Student: The target is a LUD domain-containing protein from Bacteroidales, with this sequence: MSSKDEILTAIRQNTVQRYEYPDWEIKATVYPDKISRFCEISQFVGGKAVVLQEAEDINDIIRSHFPEARKIASQMEEITCATIRPDTLAEAQELDGTDVAVVEGAFGVAENGAVWIPQNVKHKALYFIAEALVIVLDRHSLVHNMQEAYELLAGQTYPFGTFISGPSKTADIEQALVMGAHGACTCLVILK

The starting minibinder is: MSLLEKGALLVYSNLQSILSKHGIFQFSMIHEIEREPDRIKEKYAIQDKEGNRYNIYADIEEGNIGVLFTDEDDEPIAEYTLKDLLNQ

Here is the predicted structure of the unmutated complex.
């Protein structure tokens, strides 16, 4: 049990009375244009979101945003600019030096710019180790707020998963290999 | 929503209050969720606009929550009980 786990356990064990669920009202903000809000807040948190236009090829968008990238990792079949299929790697450490990781998001949240990514690759380090993370997301998947997001999650079996909102650089592969590592230096969401 | 998800949402609704007390108003996050039948464990990895990093850990049961706010090296900054979260 880690030091933080011991502290959390002590906090909960020192509660004299267990509370029933509070009589509280969470402000559930809704947006008239979820796509515009998502793009706006993505920039605010230090990331970027773009909407894929009808004539655009997603691989061209990736190449134009990352013209110097040499090592591009993706399990997504439609990402033909990928140089590596990361599930073919035996060890997560082999992802070291990845310039761009391209991953699929399940849904996004307009309120805070977060994208839910259940673990959909062999090595979860993929989400955190690259210099840039590209998240491909259906524009129709956007929900307004985190209340709606938790409602979607409540209907699922209990996997590990991650909400990612904006960049969060990590300097070192060992941090990326543990749960709770900070993520990529650059974060781009492509709304398809 | 189950009582566990409602507890997790209460933690989320307090994030801005917790972070703003430490001068953090604009931030990116990685929010990891690990769910067991009777428990949700969460980590928020926070980076502010200046590149400073923090962690917020939540351990959620029905009717009870512990929250721990730390620096990048997991040194404690603040602790919150369910009572604290209900009063913010």
């Amino acid at each position: 049990m880690s030091s933080k786990d011991e502290i959390l356990t002590a906090i909960r064990q020192n509660t004299v009375q267990r509370y029933e669920y509070p009589d509280w009202e969470i402000k559930a903000t809704v947006y008239p244009d979820k796509i515009s809000r998502f793009c706006e807040i993505s920039q605010f948190v230090g990331g970027k979101a773009v909407v894929l236009q009808e004539a655009e090829d997603i691989n061209d968008i990736i190449r134009s945003h990352f013209p110097e990238a040499r090592k591009i990792a993706s399990q997504m079949e439609e990402i033909t600019c990928a140089t590596i299929r990361p599930d073919t790697l035996a060890e997560a450490q082999e992802l070291d030096g990845t310039d761009v990781a391209v991953v699929e998001g399940a849904f996004g949240v307009a309120e805070n710019g977060a994208v839910w990514i259940p673990q959909n690759v062999k090595h979860k380090a993929l989400y955190f180790i690259a210099e840039a993370l590209v998240i491909v997301l259906d524009r129709h998947s956007l929900v307004h707020n985190m209340q709606e997001a938790y409602e979607l999650l409540a209907g699922q079996t209990y996997p590990f998963g991650t909400f990612i909102s904006g960049p969060s650089k990590t300097a070192d592969i060992e941090q990326a290999l543990v749960m709770g590592a900070h993520g990529a230096c650059t974060c781009l969401v492509i709304l398809k | 929503m189950s009582l566990l998800e409602k507890g997790a949402l209460l933690v989320y609704s307090n994030l801005q209050s917790i972070l703003s007390k430490h001068g953090i108003f604009q931030f990116s996050m990685i929010h990891e969720i690990e769910r067991e039948p009777d428990r949700i464990k969460e980590k928020y990895a926070i980076q502010d606009k200046e590149g400073n990093r923090y962690n917020i850990y939540a351990d959620i049961e029905e009717g009870n929550i512990g929250v721990l706010f730390t620096d990048e090296d997991d040194e404690p900054i603040a602790e919150y009980t369910l009572k604290d979260l209900l009063n913010q």

Tutor: All structures and effects discussed here are computational predictions, not experimental measurements.

Student: Binder Leu68 rests against target Lys4, Ile7 and Leu8. Does leucine 68 to serine compromise predicted binding?

Tutor: No, it roughly matches the parent sequence, meaning the best design so far, and is not kept. Serine makes no lasting target contact, so this hydrophobic packing appears dispensable.

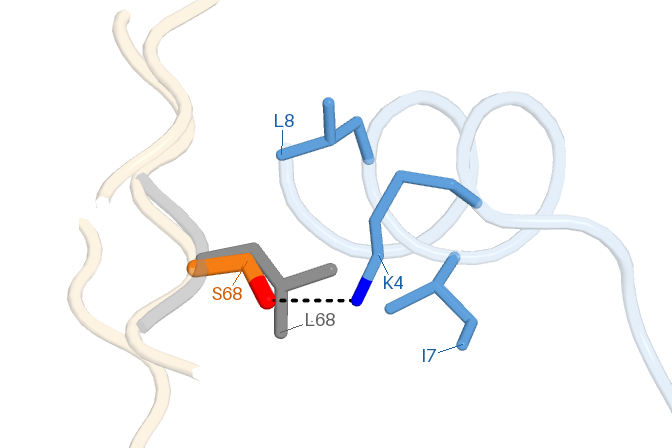
Leucine 68 to serine, with the old side chain gray, the new one orange, and target Lys4, Ile7 and Leu8 blue. Throughout, dashed lines are the polar contacts of just the one model drawn; only those that persist from model to model count as bonds in the text.

Student: Binder Glu34 has no stable target contact. Which is predicted to bind more tightly, the glutamate 34 to leucine variant or the parent sequence?

Tutor: The parent sequence, by far. Leucine finds no partner either, but the binder shifts, losing contacts with target Phe160, Lys169 and Arg18. Local contacts don't explain the shift.

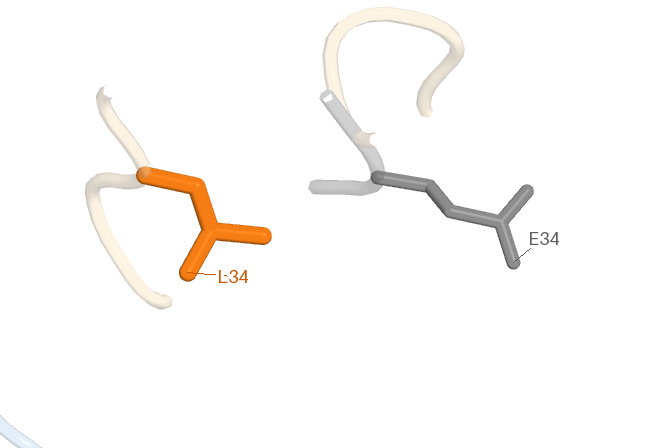
Glutamate 34 to leucine, with the old binder overlaid on the new pose and no target residue near enough to draw.

Student: Binder Tyr12 hydrogen-bonds to target Asn112 and touches Met146, while binder Asp74 grazes target Lys4. Is tyrosine 12 to isoleucine, with aspartate 74 to glutamate, expected to enhance or reduce affinity?

Tutor: It is expected to reduce it. Isoleucine still meets target Met146, and glutamate still grazes Lys4. Losing tyrosine's hydrogen bond is a plausible cause, though neither replacement is isolated.

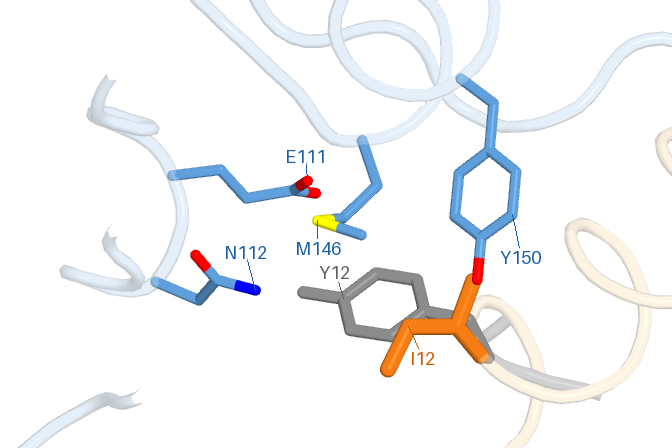
Tyrosine 12 to isoleucine, near target Glu111, Asn112, Met146 and Tyr150.

Student: Binder Ala8 touches target Tyr150, a helical turn from binder Tyr12 and its bond to target Asn112. Can a variant with alanine 8 to valine and tyrosine 12 to leucine out-bind the parent sequence?

Tutor: No, it is predicted to fall far short. No reliable binding arrangement emerges, so there are no new contacts to explain why.

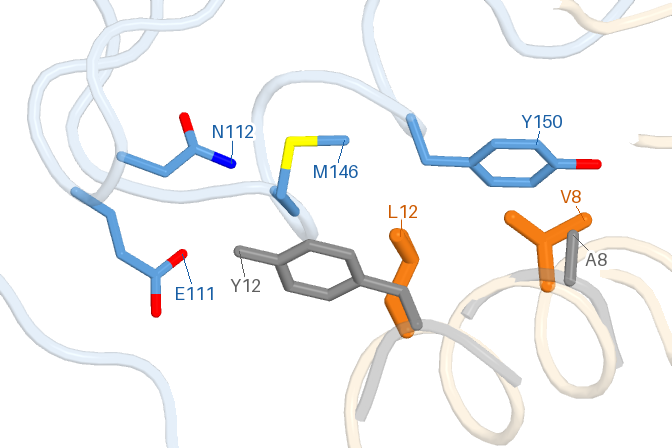
Alanine 8 to valine and tyrosine 12 to leucine, with target Asn112, Met146 and Tyr150.

Student: Binder Ile33 lies against target Trp116, Tyr150 and Phe163, and binder Gly63 shares a backbone hydrogen bond with target Tyr19. How do isoleucine 33 to asparagine and glycine 63 to tyrosine affect affinity?

Tutor: Predicted affinity drops sharply. Asparagine keeps target Trp116 and the backbone bond to Gly161, and bonds to Tyr158, but leaves Tyr150 and Phe163. The new tyrosine meets target Glu20 without the Tyr19 bond. Placing a polar group among aromatic rings, disturbing the loop, or both could be responsible.

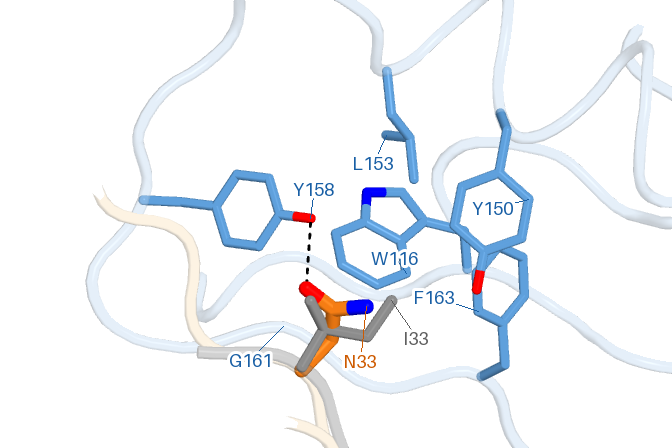
Isoleucine 33 to asparagine, among target Trp116, Tyr150, Tyr158 and Phe163.

Student: In the binder's first helix, Lys6 touches target Tyr21 and Leu10 touches target Trp24. Would lysine 6 to glutamate with leucine 10 to proline hurt binding?

Tutor: Yes, it's predicted to hurt. Both contacts survive, and glutamate adds a hydrogen bond to target Tyr21, but the binder's N-terminal end loses contacts with target Tyr150, Glu151 and Ala154. Proline, lacking a backbone amide hydrogen, may distort the helix.

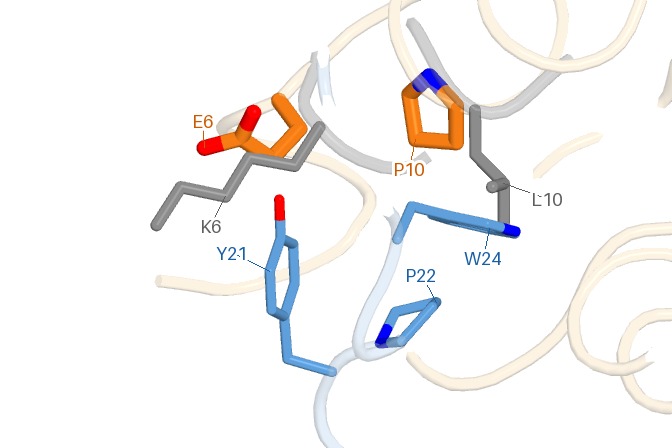
Lysine 6 to glutamate and leucine 10 to proline, beside target Tyr21, Pro22 and Trp24.

Student: Binder Leu9 nestles among target Ile26, Met146, Gln147 and Tyr150, while binder Ala45 has no regular partner. Does leucine 9 to lysine with alanine 45 to lysine compromise binding?

Tutor: Yes, severely, in the prediction. Binder Lys9 hydrogen-bonds to target Gln147, and binder Lys45 brushes target Phe128. The binder shifts and loses its backbone bond to target Ser165, so accommodating the long, charged side chains may disturb strand pairing.

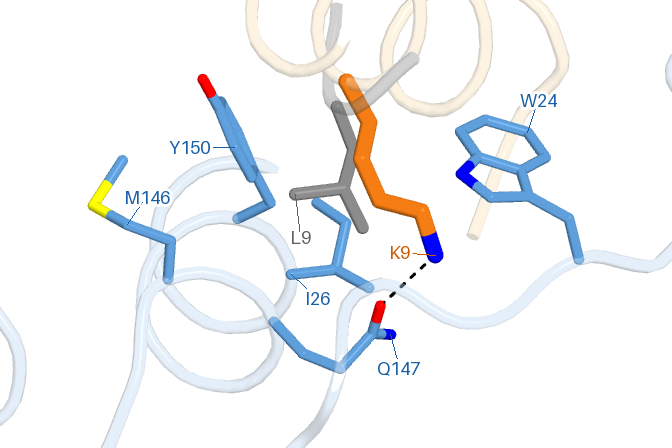
Leucine 9 to lysine, among target Trp24, Ile26, Gln147 and Tyr150.

Student: Binder Tyr44 and Gln47 only skim target Tyr150 and Lys169, respectively. Which binds more tightly, the parent sequence or a variant with tyrosine 44 to phenylalanine and glutamine 47 to glycine?

Tutor: The parent sequence is predicted to. Neither new residue holds a target contact, and binder Ile33 loses target Tyr150. Flexible glycine might loosen the binder's sheet, though the missing hydroxyl could also matter.

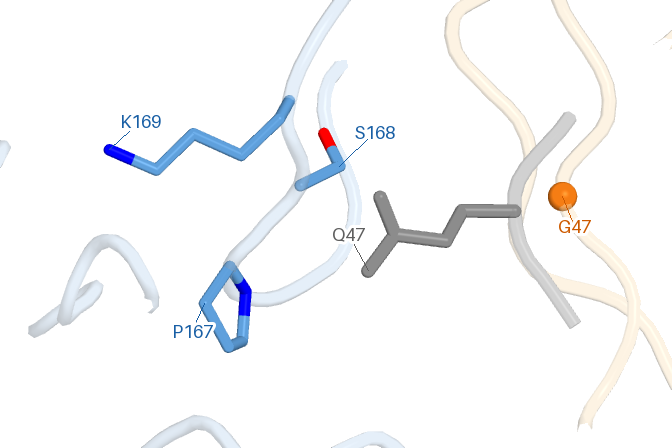
Glutamine 47 to glycine, near target Pro167, Ser168 and Lys169.

Student: Binder Ile30 contacts target Phe128 and Ser168, and binder Asn64 hydrogen-bonds to target Thr15 and the Arg12 backbone. Should isoleucine 30 to lysine with asparagine 64 to glutamine enhance or reduce affinity?

Tutor: A reduction is expected. Lysine keeps only target Phe128, and glutamine bonds to target Arg18 in place of the earlier partners. The cost may come from charge at a hydrophobic contact or from an amide that reaches too far.

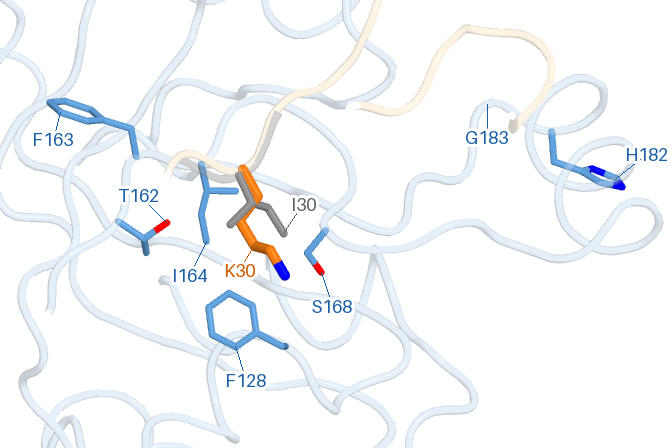
Isoleucine 30 to lysine, near target Phe128, Ile164 and Ser168.

Student: Binder Glu61 forms salt bridges with target Arg12 and Arg18. Can the glutamate 61 to aspartate variant out-bind the parent sequence?

Tutor: Yes, it is predicted to, and it becomes the parent sequence. Aspartate keeps the salt bridges and adds a backbone hydrogen bond to target Tyr21, while binder Asn64 gains one to the backbone of target Gln17. The same charge on a shorter side chain may seat this turn better.

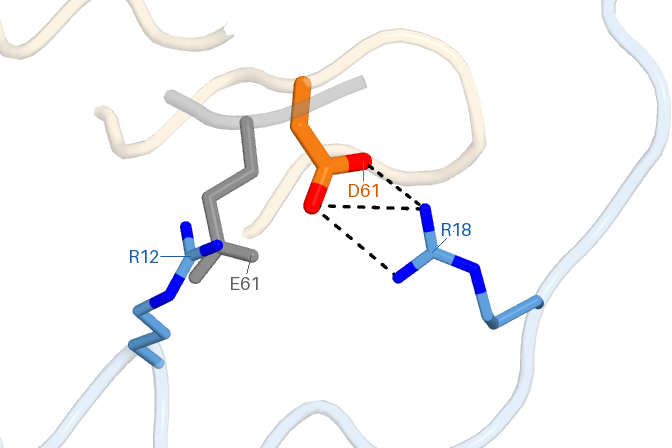
Glutamate 61 to aspartate, with target Arg12 and Arg18.

Student: Binder Leu3 touches target Tyr21, and binder Tyr12 now contacts target Glu111 as well as Asn112 and Met146. What do leucine 3 to isoleucine and tyrosine 12 to methionine do to affinity?

Tutor: Computed affinity decreases. Isoleucine retains target Tyr21, but methionine keeps only target Met146. Again, hydrophobic contact alone seems insufficient at binder position 12.

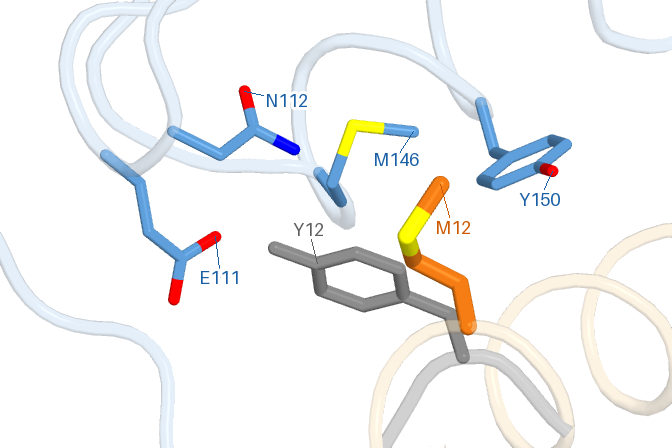
Tyrosine 12 to methionine, near target Glu111, Asn112 and Met146.

Student: Binder Ala8 sits against target Tyr150, and binder Gly66 scarcely reaches target Ile11 and Thr15. Would alanine 8 to methionine with glycine 66 to alanine hurt binding?

Tutor: No, it's predicted to help, and both are carried forward. Methionine stays on target Tyr150, while alanine fits against target Leu8, Ile11 and Arg12. Its methyl group plausibly fills a gap beside that helix, though methionine may share the credit.

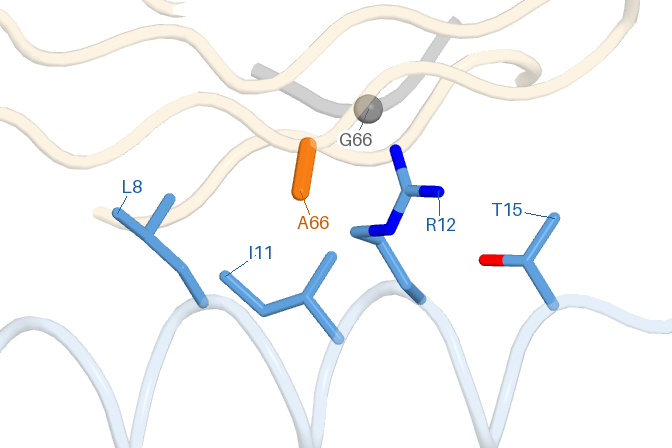
Glycine 66 to alanine, facing target Leu8, Ile11, Arg12 and Thr15.

Student: Binder Met8 touches target Tyr150, and binder Gln47 touches target Ser168 and bonds to the Lys169 backbone. Does methionine 8 to leucine with glutamine 47 to tyrosine compromise binding?

Tutor: No, predicted binding about matches the parent sequence, which stays. Leucine keeps target Tyr150, and tyrosine keeps target Ser168 without the hydrogen bond, suggesting that bond is not essential.

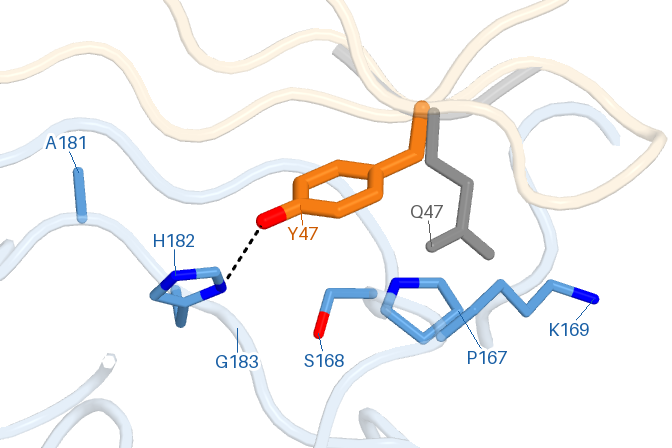
Glutamine 47 to tyrosine, near target Ser168, Lys169 and His182.

Student: Binder Ala45 now contacts target His182, and binder Val67 grazes target Leu8 and Ile11. Which binds more tightly, the parent sequence or a variant with alanine 45 to serine and valine 67 to alanine?

Tutor: The variant is predicted to, and becomes the parent sequence. Serine has no lasting target contact and alanine still only grazes, so neither explains the gain directly. Backbone hydrogen bonds to target Thr162 and Arg18 return elsewhere, perhaps through subtle resettling.

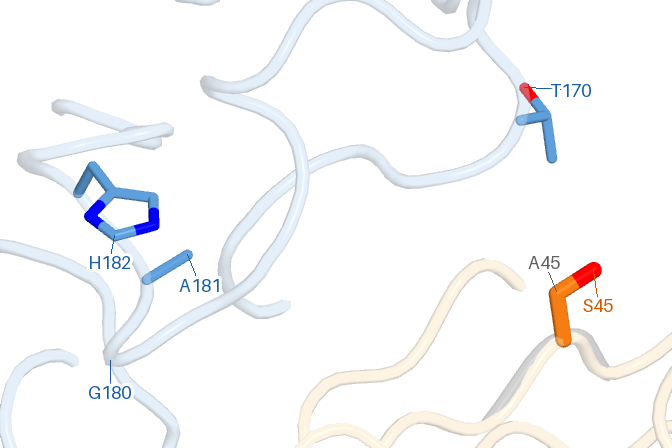
Alanine 45 to serine, near target Thr170, Gly180, Ala181 and His182.

Student: Binder Leu9 contacts target Ile26, Gln147 and Tyr150, and binder Leu10 contacts target Trp24. Is leucine 9 to serine with leucine 10 to glutamate expected to enhance or reduce affinity?

Tutor: Neither is expected, so the parent sequence stays. Serine keeps only target Tyr150, and glutamate hardly reaches Trp24. The earlier setbacks involving these leucines therefore probably reflect the incoming residues or their companion replacements more than lost packing.

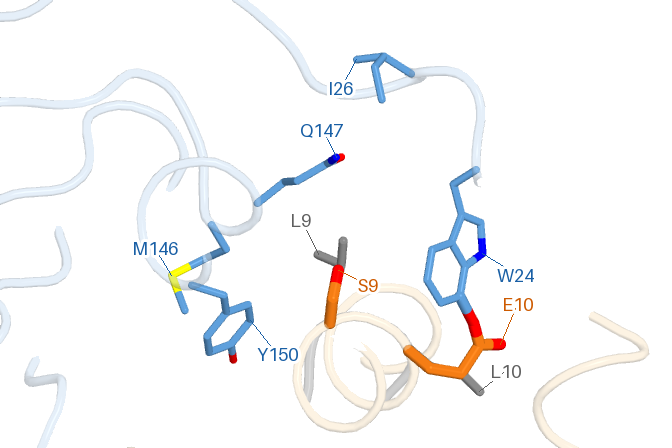
Leucine 9 to serine and leucine 10 to glutamate, near target Trp24, Ile26 and Tyr150.

Student: Binder Leu10 rests on target Trp24, and binder Ala66 on target Leu8, Ile11 and Arg12. How do leucine 10 to phenylalanine and alanine 66 to glutamine affect affinity?

Tutor: Modelled affinity decreases. Phenylalanine adds target Tyr21 and Pro22, and glutamine bonds to target Arg12 but leaves Leu8. Binder Asn64 loses its bond to the target Arg12 backbone, so glutamine may be crowding a tight spot.

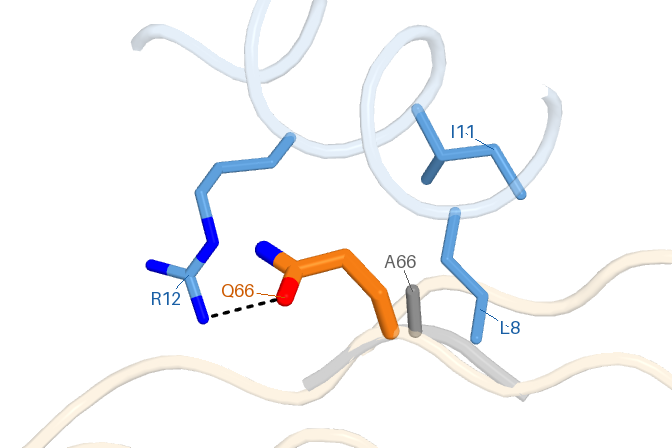
Alanine 66 to glutamine, facing target Leu8, Ile11 and Arg12.

Student: Binder Tyr12 bonds to target Asn112, while binder Arg35 lies on target Tyr158 and shares a backbone bond with Pro159. Would tyrosine 12 to tryptophan with arginine 35 to isoleucine hurt binding?

Tutor: Yes, it's predicted to hurt badly. Tryptophan touches target Glu111, Asn112 and Met146 without the hydrogen bond. Isoleucine keeps the backbone bond but loses target Tyr158. Either loss could contribute.

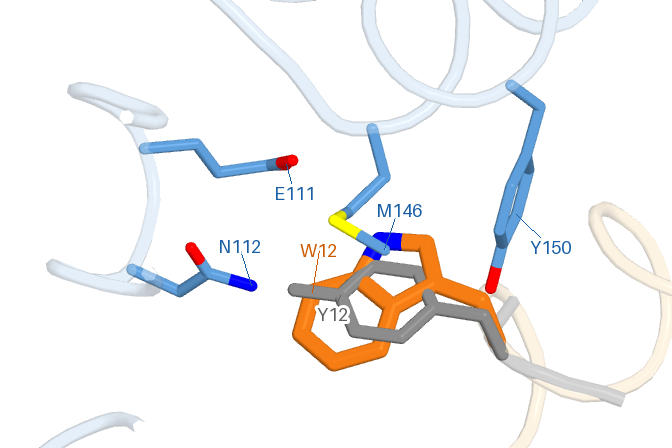
Tyrosine 12 to tryptophan, near target Glu111, Asn112 and Met146.

Student: Binder Tyr57 touches target Lys4, and the backbone of binder Glu62 bonds to target Arg18. Does tyrosine 57 to phenylalanine with glutamate 62 to phenylalanine compromise binding?

Tutor: No, the prediction is about level, and the parent sequence stays. Binder Phe57 still meets target Lys4, while binder Phe62 has no stable partner. Neither the hydroxyl nor that backbone bond seems necessary.

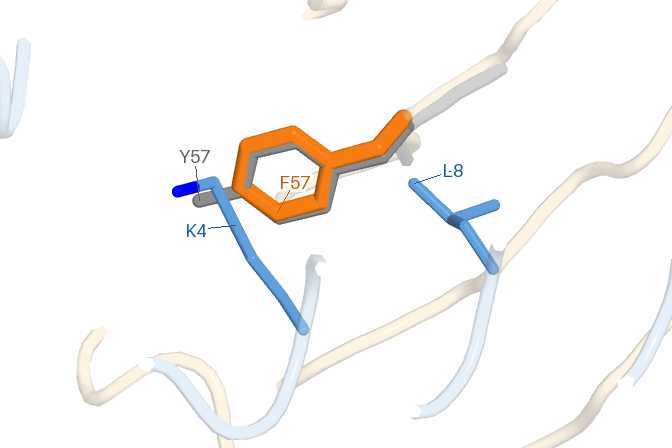
Tyrosine 57 to phenylalanine, beside target Lys4 and Leu8.

Student: Which design comes out best overall?

Tutor: The one combining alanine 8 to methionine, alanine 45 to serine, glutamate 61 to aspartate, glycine 66 to alanine and valine 67 to alanine. It is predicted to bind far better than the start, with a confidently modelled interface: MSLLEKGMLLVYSNLQSILSKHGIFQFSMIHEIEREPDRIKEKYSIQDKEGNRYNIYADIDEGNIAALFTDEDDEPIAEYTLKDLLNQ

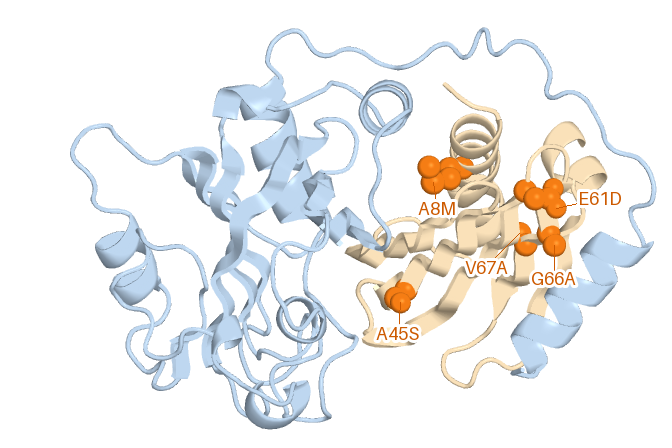
The final complex, with the target pale blue, the binder pale orange and the replaced side chains as orange spheres.

Student: What does this target want from a binder?

Tutor: The predictions favor a binder strand, from Met29 to Arg35, whose backbone pairs with the target from Ser165 to Pro159. Hydrophobic side chains appear to suit binder positions 30 and 33, which face the target's aromatic rings. On the binder's first helix, they favor Tyr12 bonding to target Asn112: every variant replacing it fares worse, although each carries another replacement too.

Near the target's N-terminal helix, they favor a short acidic side chain at binder position 61 and, less certainly, asparagine at 64 and a small alanine at 66. Methionine or leucine at binder position 8 suits target Tyr150. Ser45 and Ala67 in the binder are favored together, for unclear reasons, while positions 9, 10, 57, 62 and 68 tolerate some change.

With the caution that paired replacements share the blame, the predictions argue against proline in the binder's first helix, glycine at 47, lysines at 9 and 45 together, polar residues at 30 or 33, and bulk at 66. They also favor keeping binder Glu34, which shows that a residue can matter without a lasting target contact.